Engineer: The target is a pantoate--beta-alanine ligase-like protein from Mesangiospermae, possibly only one domain of it: MSLPINKSLSIAKFAVQTGQVSCKELINSVMQEISESGGKIDYAEIEDQESLEAVEEIKKPIVFCIAAWFGKVRLIDDIEISV
Engineer: The starting binder is an antibody Fv, heavy chain then light, each numbered sequentially: VH: EVQLVESGGGLIQPGGSLRLSCAASGLSVNRRSMSWVRQAPGKGLEWVSVILPIGDIDYADSVKGRFTISRDNSKNTLYLQMNSLRAEDTAVYYCARREIYGLSWGQGTLVTVSS VL: DIQMTQSPSSLSASVGDRVTITCQASQDVGYQLNWYQQKPGKAPKLLIYDASSLQTGVPSRFSGSGSGTDFTFTISSLQPEDIATYYCQQDGFFLWTFGQGTRLEIK

Predicted starting complex, target first:
Amino acid sequence: MSLPINKSLSIAKFAVQTGQVSCKELINSVMQEISESGGKIDYAEIEDQESLEAVEEIKKPIVFCIAAWFGKVRLIDDIEISV
Amino acid sequence: EVQLVESGGGLIQPGGSLRLSCAASGLSVNRRSMSWVRQAPGKGLEWVSVILPIGDIDYADSVKGRFTISRDNSKNTLYLQMNSLRAEDTAVYYCARREIYGLSWGQGTLVTVSS
Amino acid sequence: DIQMTQSPSSLSASVGDRVTITCQASQDVGYQLNWYQQKPGKAPKLLIYDASSLQTGVPSRFSGSGSGTDFTFTISSLQPEDIATYYCQQDGFFLWTFGQGTRLEIK
Repeated sequence: MSLPINKSLSIAKFAVQTGQVSCKELINSVMQEISESGGKIDYAEIEDQESLEAVEEIKKPIVFCIAAWFGKVRLIDDIEISV
Repeated sequence: EVQLVESGGGLIQPGGSLRLSCAASGLSVNRRSMSWVRQAPGKGLEWVSVILPIGDIDYADSVKGRFTISRDNSKNTLYLQMNSLRAEDTAVYYCARREIYGLSWGQGTLVTVSS
Repeated sequence: DIQMTQSPSSLSASVGDRVTITCQASQDVGYQLNWYQQKPGKAPKLLIYDASSLQTGVPSRFSGSGSGTDFTFTISSLQPEDIATYYCQQDGFFLWTFGQGTRLEIK
């Protein structure tokens, strides 16, 4: 089920909307939270919405994409975040 | 696919050691599952080892205790330390990176274990 | 562990033929099933992801369908350059598993 992924992505969205600009910090926070919920991360990535390239600082709209296994089942989710 | 470049293969006698490297360009190796997959001559693809973004590691039973996967995030490089090599380890070793869609692959490096 | 079974293990067909390869998963993987082409001496190349989506740059004669446990890969009109071994690979369960491969030859 993707509820833990969606919850973590929603918290990340709120963090960006209140001033977080570091992709590294967001990615690490989300990966840790999902791992604590029992997920095994397969990928975690923030891309610029326009270029679809990985970014380090959040200055333009992004997409945050996650895949993780819970038990043996793989769940995927993403979220678009405007700045 | 030029983004993953394996090296370190060669001819080695049984019982020997080799270290394989996979240099990755673009996205960081610690944000993607990174895996070694091997293919013996004329055979199918066999998963060997994986390291997950958080650092969890797993191995195929046939290599446990002999092979060690690792990564150096500052060099964006994946490694496979292979010890106590056996003839059945002869294969092309591919580095595979988890993409959003499917896997991306290097061109492989050949390891031949023969007297 | 998820077993992935491809059929047939090998086949020969003529240029222009419609070629069908099937893949069966031992458990429901949803749509998380990919198809790779591997030409002799080369690394596998992704053709189809998520059961039916065509990877960028892949000719439209390649297609995929299915969900759950039963998947089909089709080449609508076989070309000489399609000589390869084809693999299915599931993403839905930990850890990735490959089918045993289907070797395709031209008559």
Engineer: Where does it sit on the target?

Analyst: On a face built from a helix (K24 to S35), strands (K40 to E45, C65 to W69, V73 to I76) and loops holding A54, E56 and K72. The heavy chain covers the acidic patch of D42, E45 and E56, with hydrophobic residues nearby. The light chain sits over W69, K72, V73 and R74. Structures and outcomes alike are computed by a structure prediction model; no assay has tested them. Each step is compared with the incumbent, the best design so far.

Engineer: Step 1 is heavy L27→K, in CDR-H1. What happens?

Analyst: It is strongly disfavored by the calculation, so the start remains the incumbent. L27 rests against the target's E45 and A54, while K27 holds no steady contact. Neighboring heavy R31 also loses I27 and its salt bridge with E45. A likely reason is that a charged chain is a poor swap for a greasy one beside A54, even with an acid close by.

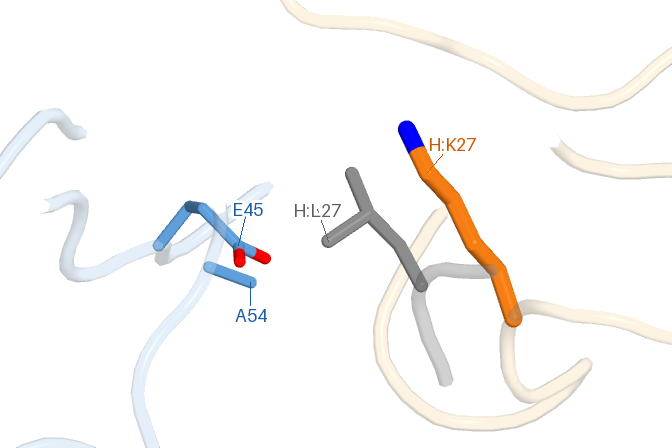
Heavy L27→K near target E45 and A54, with the old side chain gray, the new one orange and the target blue. The close-ups each come from a single predicted structure, whose polar contacts are dashed; the text follows the consensus of the predictions, so the two can differ.

Engineer: Step 2 moves to CDR-L3, with light G92→L.

Analyst: Predicted affinity increases, and the mutation is carried forward. G92 offers only a backbone-to-backbone hydrogen bond with the target's R74. L92 keeps that bond and adds a side chain against V73, and heavy R98 now touches R74 too. Presumably the gain comes from covering a hydrophobic residue that glycine leaves bare.

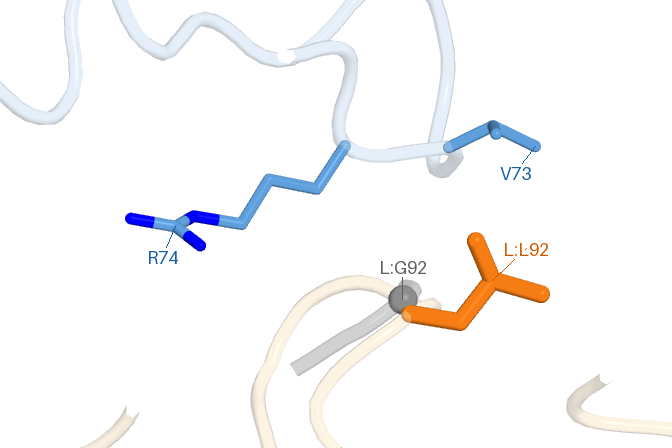
Light G92→L beside target V73 and R74.

Engineer: Step 3 combines heavy P53→Y/I100→Y/Y101→I, one mutation in CDR-H2 and two in CDR-H3.

Analyst: Predicted affinity is much lower, and the incumbent stays. Yet Y53 keeps I41 and D42 and adds M31, Y100 reaches C65, I66, D77 and D78 as well as Y43 and I76, and I101 still meets I76. The losses are at heavy R31, which gives up I27, its backbone bond with A44 and its salt bridge with E56. Perhaps the added bulk costs more than it brings, but the three mutations can't be separated.

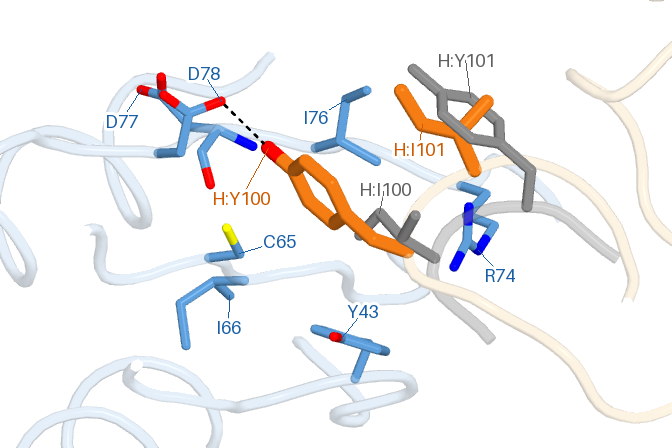
Heavy I100→Y and Y101→I, with target residues including Y43, C65, I76, D77 and D78.

Engineer: Step 4 is heavy R31→E, in CDR-H1.

Analyst: The calculation disfavors it heavily; the incumbent is unchanged. R31 touches I27, shares a backbone bond with A44 and forms salt bridges with E45 and E56. The model can't place the E31 variant with confidence, so its contacts can't be read. Charge offers a simple explanation: glutamate would face two target acids that arginine attracts.

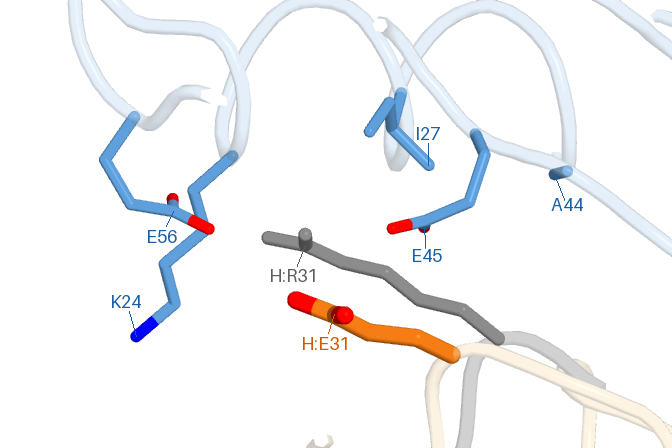
Heavy R31→E, laid onto the earlier design's pose, near target I27, A44, E45 and E56.

Engineer: Step 5 is heavy P53→Y/R98→Y/I100→D, across CDR-H2 and CDR-H3.

Analyst: A large drop in predicted affinity, and nothing is adopted. In the incumbent, P53 lies on I41 and D42, R98 has a salt bridge with D42, and I100 sits against Y43 and I76. The variant has no reliable placement. Losing the positive charge at 98 and putting a negative one among hydrophobic neighbors at 100 could both hurt, but no share can be assigned.

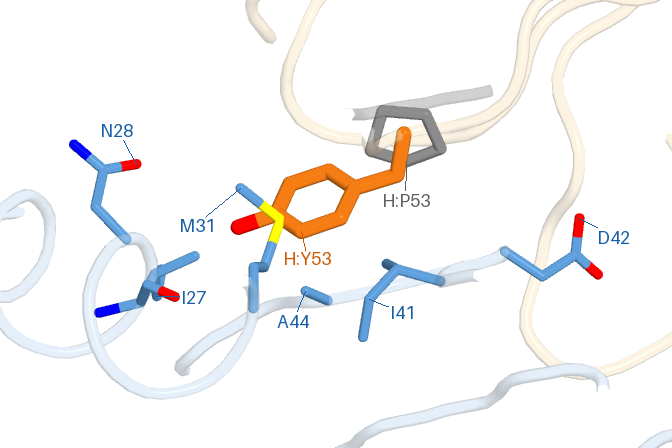
Heavy P53→Y, laid onto the earlier design's pose, near target M31, I41 and D42.

Engineer: Step 6 is heavy R32→Q/S33→N with light F93→E.

Analyst: Predicted affinity decreases, so the incumbent holds. Q32 keeps Y43 and gains a hydrogen bond to A44's backbone. N33 keeps the backbone bond with D42 but loses S33's side-chain hydrogen bonds there. On the light chain, F93 covers K72 and V73, whereas E93 only grazes W69 and K72; L92 and F94 lose their backbone bonds too. Glutamate probably can't replace an aromatic ring against V73, though the blame remains shared.

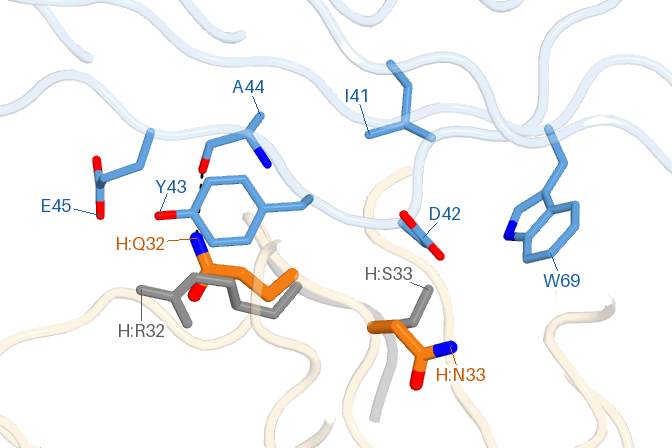
Heavy R32→Q and S33→N around target D42, Y43 and A44.

Engineer: Step 7 is a single mutation in CDR-H1, heavy S33→P.

Analyst: This one is expected to reduce affinity sharply, and it is dropped. S33 bonds to D42 through both its backbone and its side chain. With P33 the model finds no dependable arrangement. Proline has neither a backbone NH nor a side-chain hydroxyl, so it can't reproduce that full set of bonds.

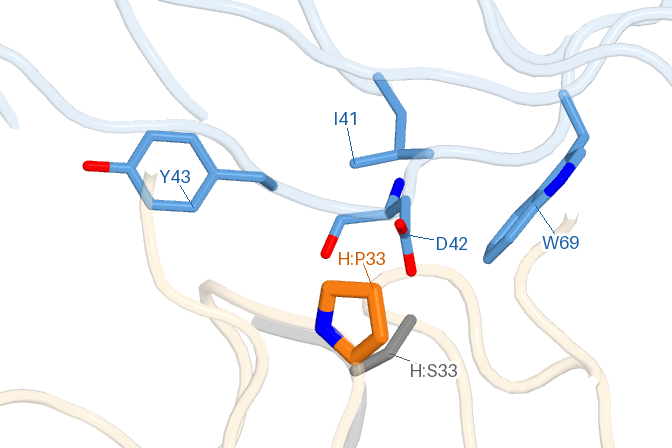
Heavy S33→P, laid onto the earlier design's pose, near target I41, D42, Y43 and W69.

Engineer: Step 8 is heavy R32→W/R98→D with light L92→M.

Analyst: Strongly disfavored, and the incumbent stands. W32 still meets Y43, and M92 keeps the backbone bond with R74 but loses V73. D98 merely brushes D42 and R74, where R98 had a salt bridge with D42. Heavy R31 also loses I27, A44 and E56. An acid at 98 facing the target's own acid is the likeliest problem, though this step doesn't isolate it.

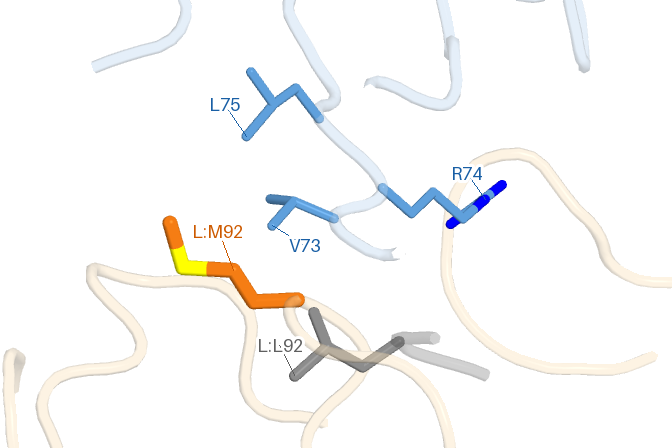
Light L92→M near target V73, R74 and L75.

Engineer: Step 9 tests position 98 alone, with heavy R98→Q.

Analyst: Predicted affinity falls a long way, and R98 stays. Q98 touches D42, Y43 and R74 only lightly, and the salt bridge with D42 is gone. Glutamine is polar but uncharged, which suggests that the positive charge matters here, even though R98 sits close to the like-charged R74.

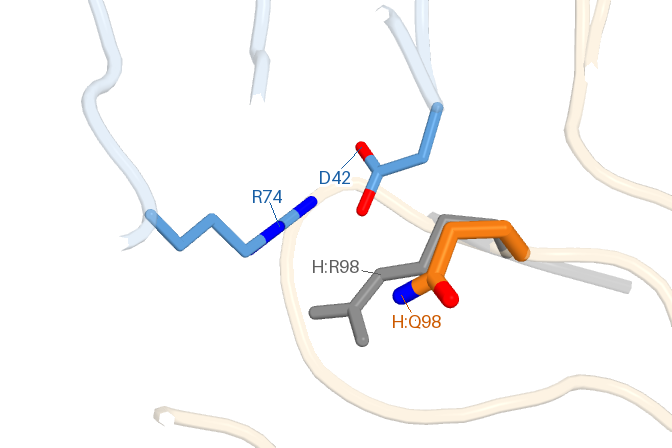
Heavy R98→Q beside target D42 and R74.

Engineer: Step 10 is heavy N30→F, in CDR-H1.

Analyst: The calculation sees essentially no difference, so the mutation isn't adopted. Both N30 and F30 come only marginally close to M31. Heavy D56 gains a salt bridge with K40, without visible benefit. A side chain with so little contact probably has little influence, whatever its chemistry.

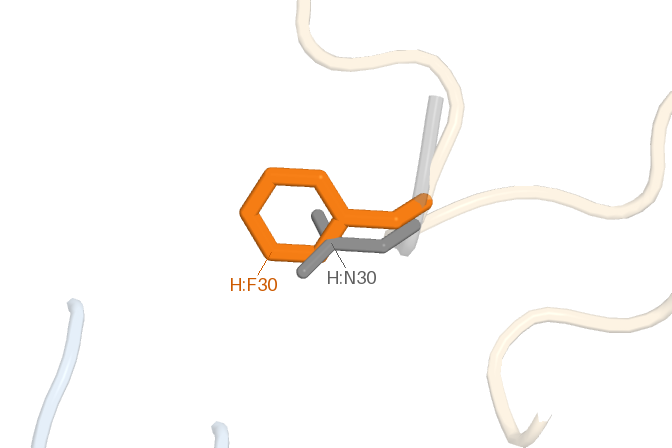
Heavy N30→F, where no target residue is close enough to be drawn.

Engineer: Step 11 is heavy E99→Y, in CDR-H3.

Analyst: Predicted affinity is lower, and the incumbent is kept. The backbone of residue 99 bonds to R74 before and after. Elsewhere, I100 gains A67 while I54 loses M31. Removing a negative charge near R74 may matter, but the contacts show no salt bridge there and don't settle the cause.

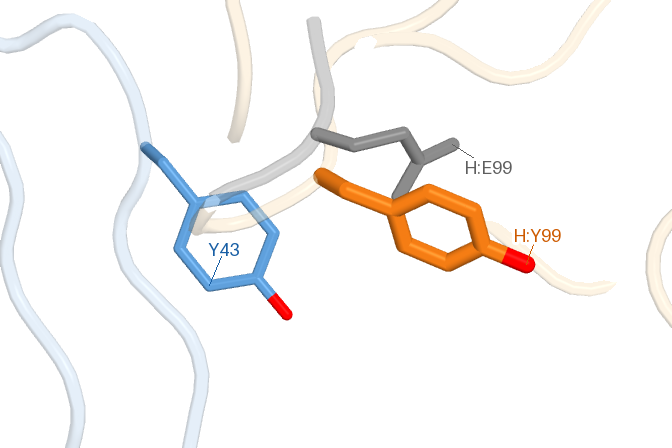
Heavy E99→Y near target Y43.

Engineer: Step 12 is heavy I54→L with light Y31→N/F93→Y.

Analyst: The trio is favored by the calculation, and all three mutations are carried forward. L54 stays on M31 as I54 did, N31 has no steady contact, just like Y31, and Y93 keeps K72 and V73. Heavy R32 also picks up E45. Tyrosine may suit position 93 by pairing an aromatic ring with a polar group near K72, but the contacts barely change and don't show which mutation helps.

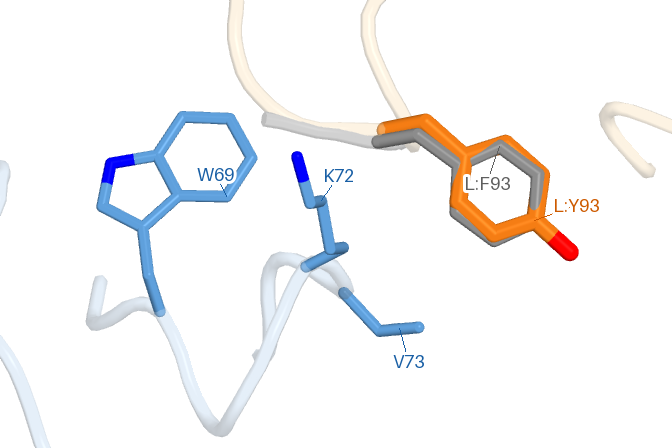
Light F93→Y beside target W69, K72 and V73.

Engineer: Step 13 is heavy R31→S/S33→R with light F94→L.

Analyst: Predicted affinity drops steeply, leaving the incumbent in place. S31 keeps the backbone bond with A44 and hydrogen-bonds to E45, but loses I27. R33 gains a salt bridge with D42 and contact with W69, yet lies near the like-charged R74. L94 keeps W69 and loses K72, including the backbone bond. Moving the positive charge from 31 to 33 probably isn't an even trade; the separate effects remain unknown.

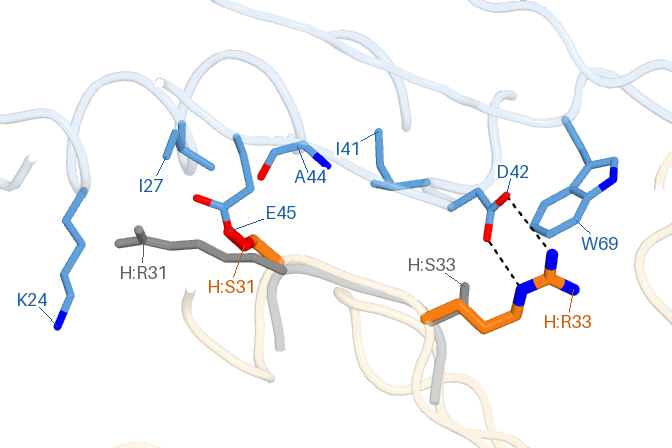
Heavy R31→S and S33→R among target residues including A44, E45, D42 and W69.

Engineer: Step 14 returns to CDR-L3, with light L92→W.

Analyst: It is disfavored, so L92 remains. W92 keeps both V73 and the backbone bond with R74, and light Q32 gains a bond to R74's backbone. Against that, heavy R31 and R32 lose E45, and light Y93 loses V73. Tryptophan may simply be too large, disturbing its surroundings while adding nothing at its own position.

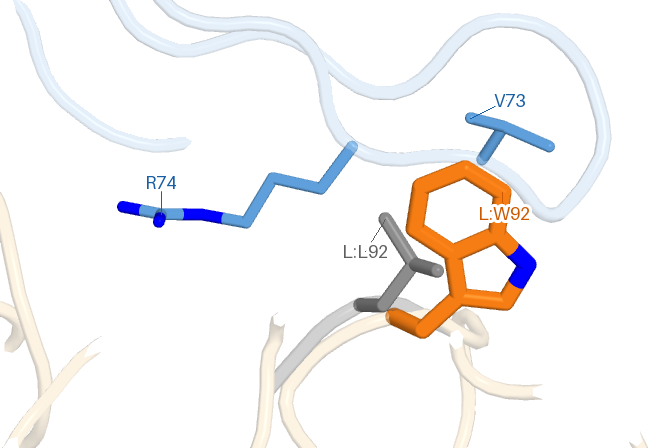
Light L92→W beside target V73 and R74.

Engineer: Step 15 is light D91→N, also in CDR-L3.

Analyst: Predicted affinity goes down, and the mutation is left out. D91 touches R74 only slightly, and N91 does little more, with W69 also at its edge. L92 loses its backbone bond with R74, and heavy R31 and R32 lose E45. Asparagine is nearly the same size as aspartate, so the missing negative charge near R74 is a reasonable suspect.

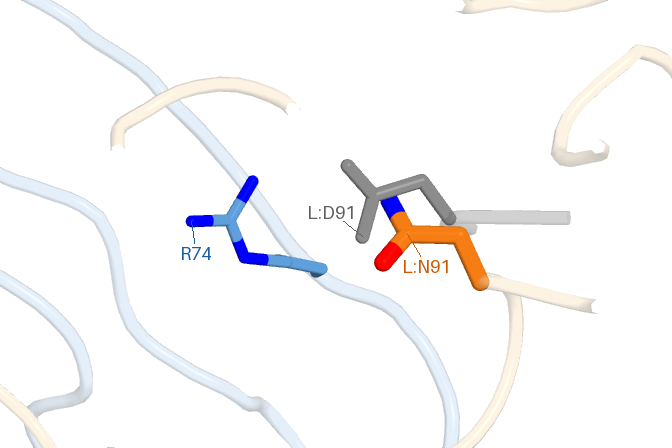
Light D91→N near target R74.

Engineer: Step 16 tries a different residue there, light D91→Y.

Analyst: This too is expected to reduce affinity, and D91 stays. Y91 makes fuller contact with R74 than D91 does, but heavy R98 loses R74, and heavy R31 and R32 lose E45. More contact without the negative charge doesn't help, which fits the inference from N91.

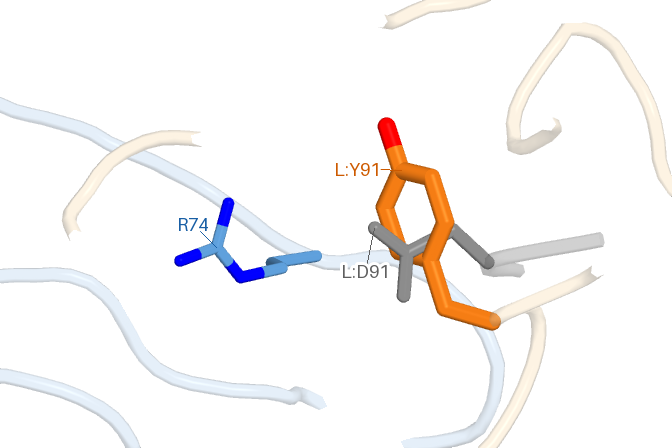
Light D91→Y near target R74, with the old binder laid onto the new pose.

Engineer: Step 17 is heavy L27→D with light L92→F/F94→L.

Analyst: The calculation rejects it by a wide margin. L27 lies against A54, L92 against V73, and F94 against W69 and K72; both light residues also have backbone bonds. The variant can't be positioned with confidence. A charged D27 beside A54 is a plausible fault, but the three mutations can't be told apart.

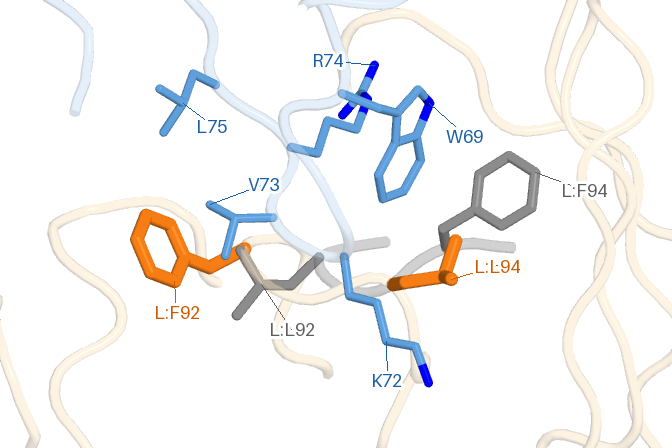
Light L92→F and F94→L near target W69, K72, V73 and R74.

Engineer: Which design stands at the end?

Analyst: The incumbent from step 12, which carries light G92→L, heavy I54→L and light Y31→N/F93→Y. Its predicted affinity is far higher than the start's: VH: EVQLVESGGGLIQPGGSLRLSCAASGLSVNRRSMSWVRQAPGKGLEWVSVILPLGDIDYADSVKGRFTISRDNSKNTLYLQMNSLRAEDTAVYYCARREIYGLSWGQGTLVTVSS VL: DIQMTQSPSSLSASVGDRVTITCQASQDVGNQLNWYQQKPGKAPKLLIYDASSLQTGVPSRFSGSGSGTDFTFTISSLQPEDIATYYCQQDLYFLWTFGQGTRLEIK

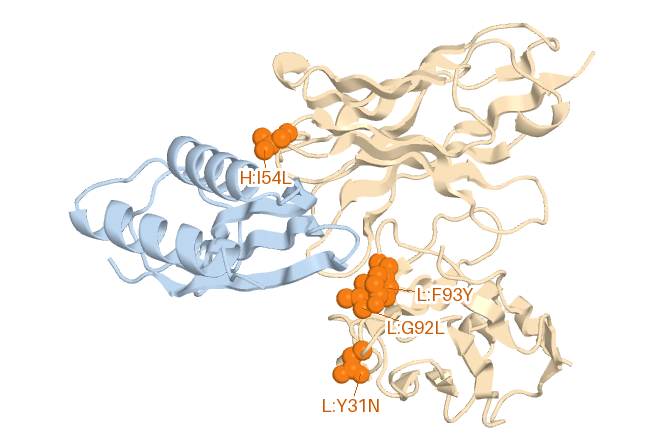
The whole final complex, target pale blue and binder pale orange, with the side chains that differ from the start as orange spheres.

Engineer: So what does this target want from a binder?

Analyst: The predictions favor positive charge against its acidic patch. Heavy R98 faces D42, and neither Q alone nor D or Y in combinations replaces it. Heavy R31 serves E45, and reversing its charge is heavily disfavored. Between them, heavy S33 suits D42 as a small residue with a hydroxyl: P alone fares badly, as do the combinations with N or R.

Beside A54, heavy 27 calls for a hydrophobic side chain. K alone is strongly disfavored, and D appears only in a losing combination.

Over V73, light 92 favors a mid-sized hydrophobic side chain. L improves on G, while W is worse; M and F appear only in losing combinations, so they remain unjudged. Next to it, light 91 favors a negative charge near R74, since both N and Y lower predicted affinity.

Other positions are less certain. An aromatic residue at light 93 looks suitable over K72 and V73, and E looks poor, but both Y and E came with other mutations. The same doubt covers heavy 53 and 100, where every replacement came in a losing group. Heavy 30 seems nearly neutral to the one change tried.

What to avoid, then, is acid facing D42 or E45, charge beside A54, and extra bulk that costs contacts elsewhere. New contacts alone are no guarantee of higher predicted affinity, and whether any of these designs really binds is still unknown.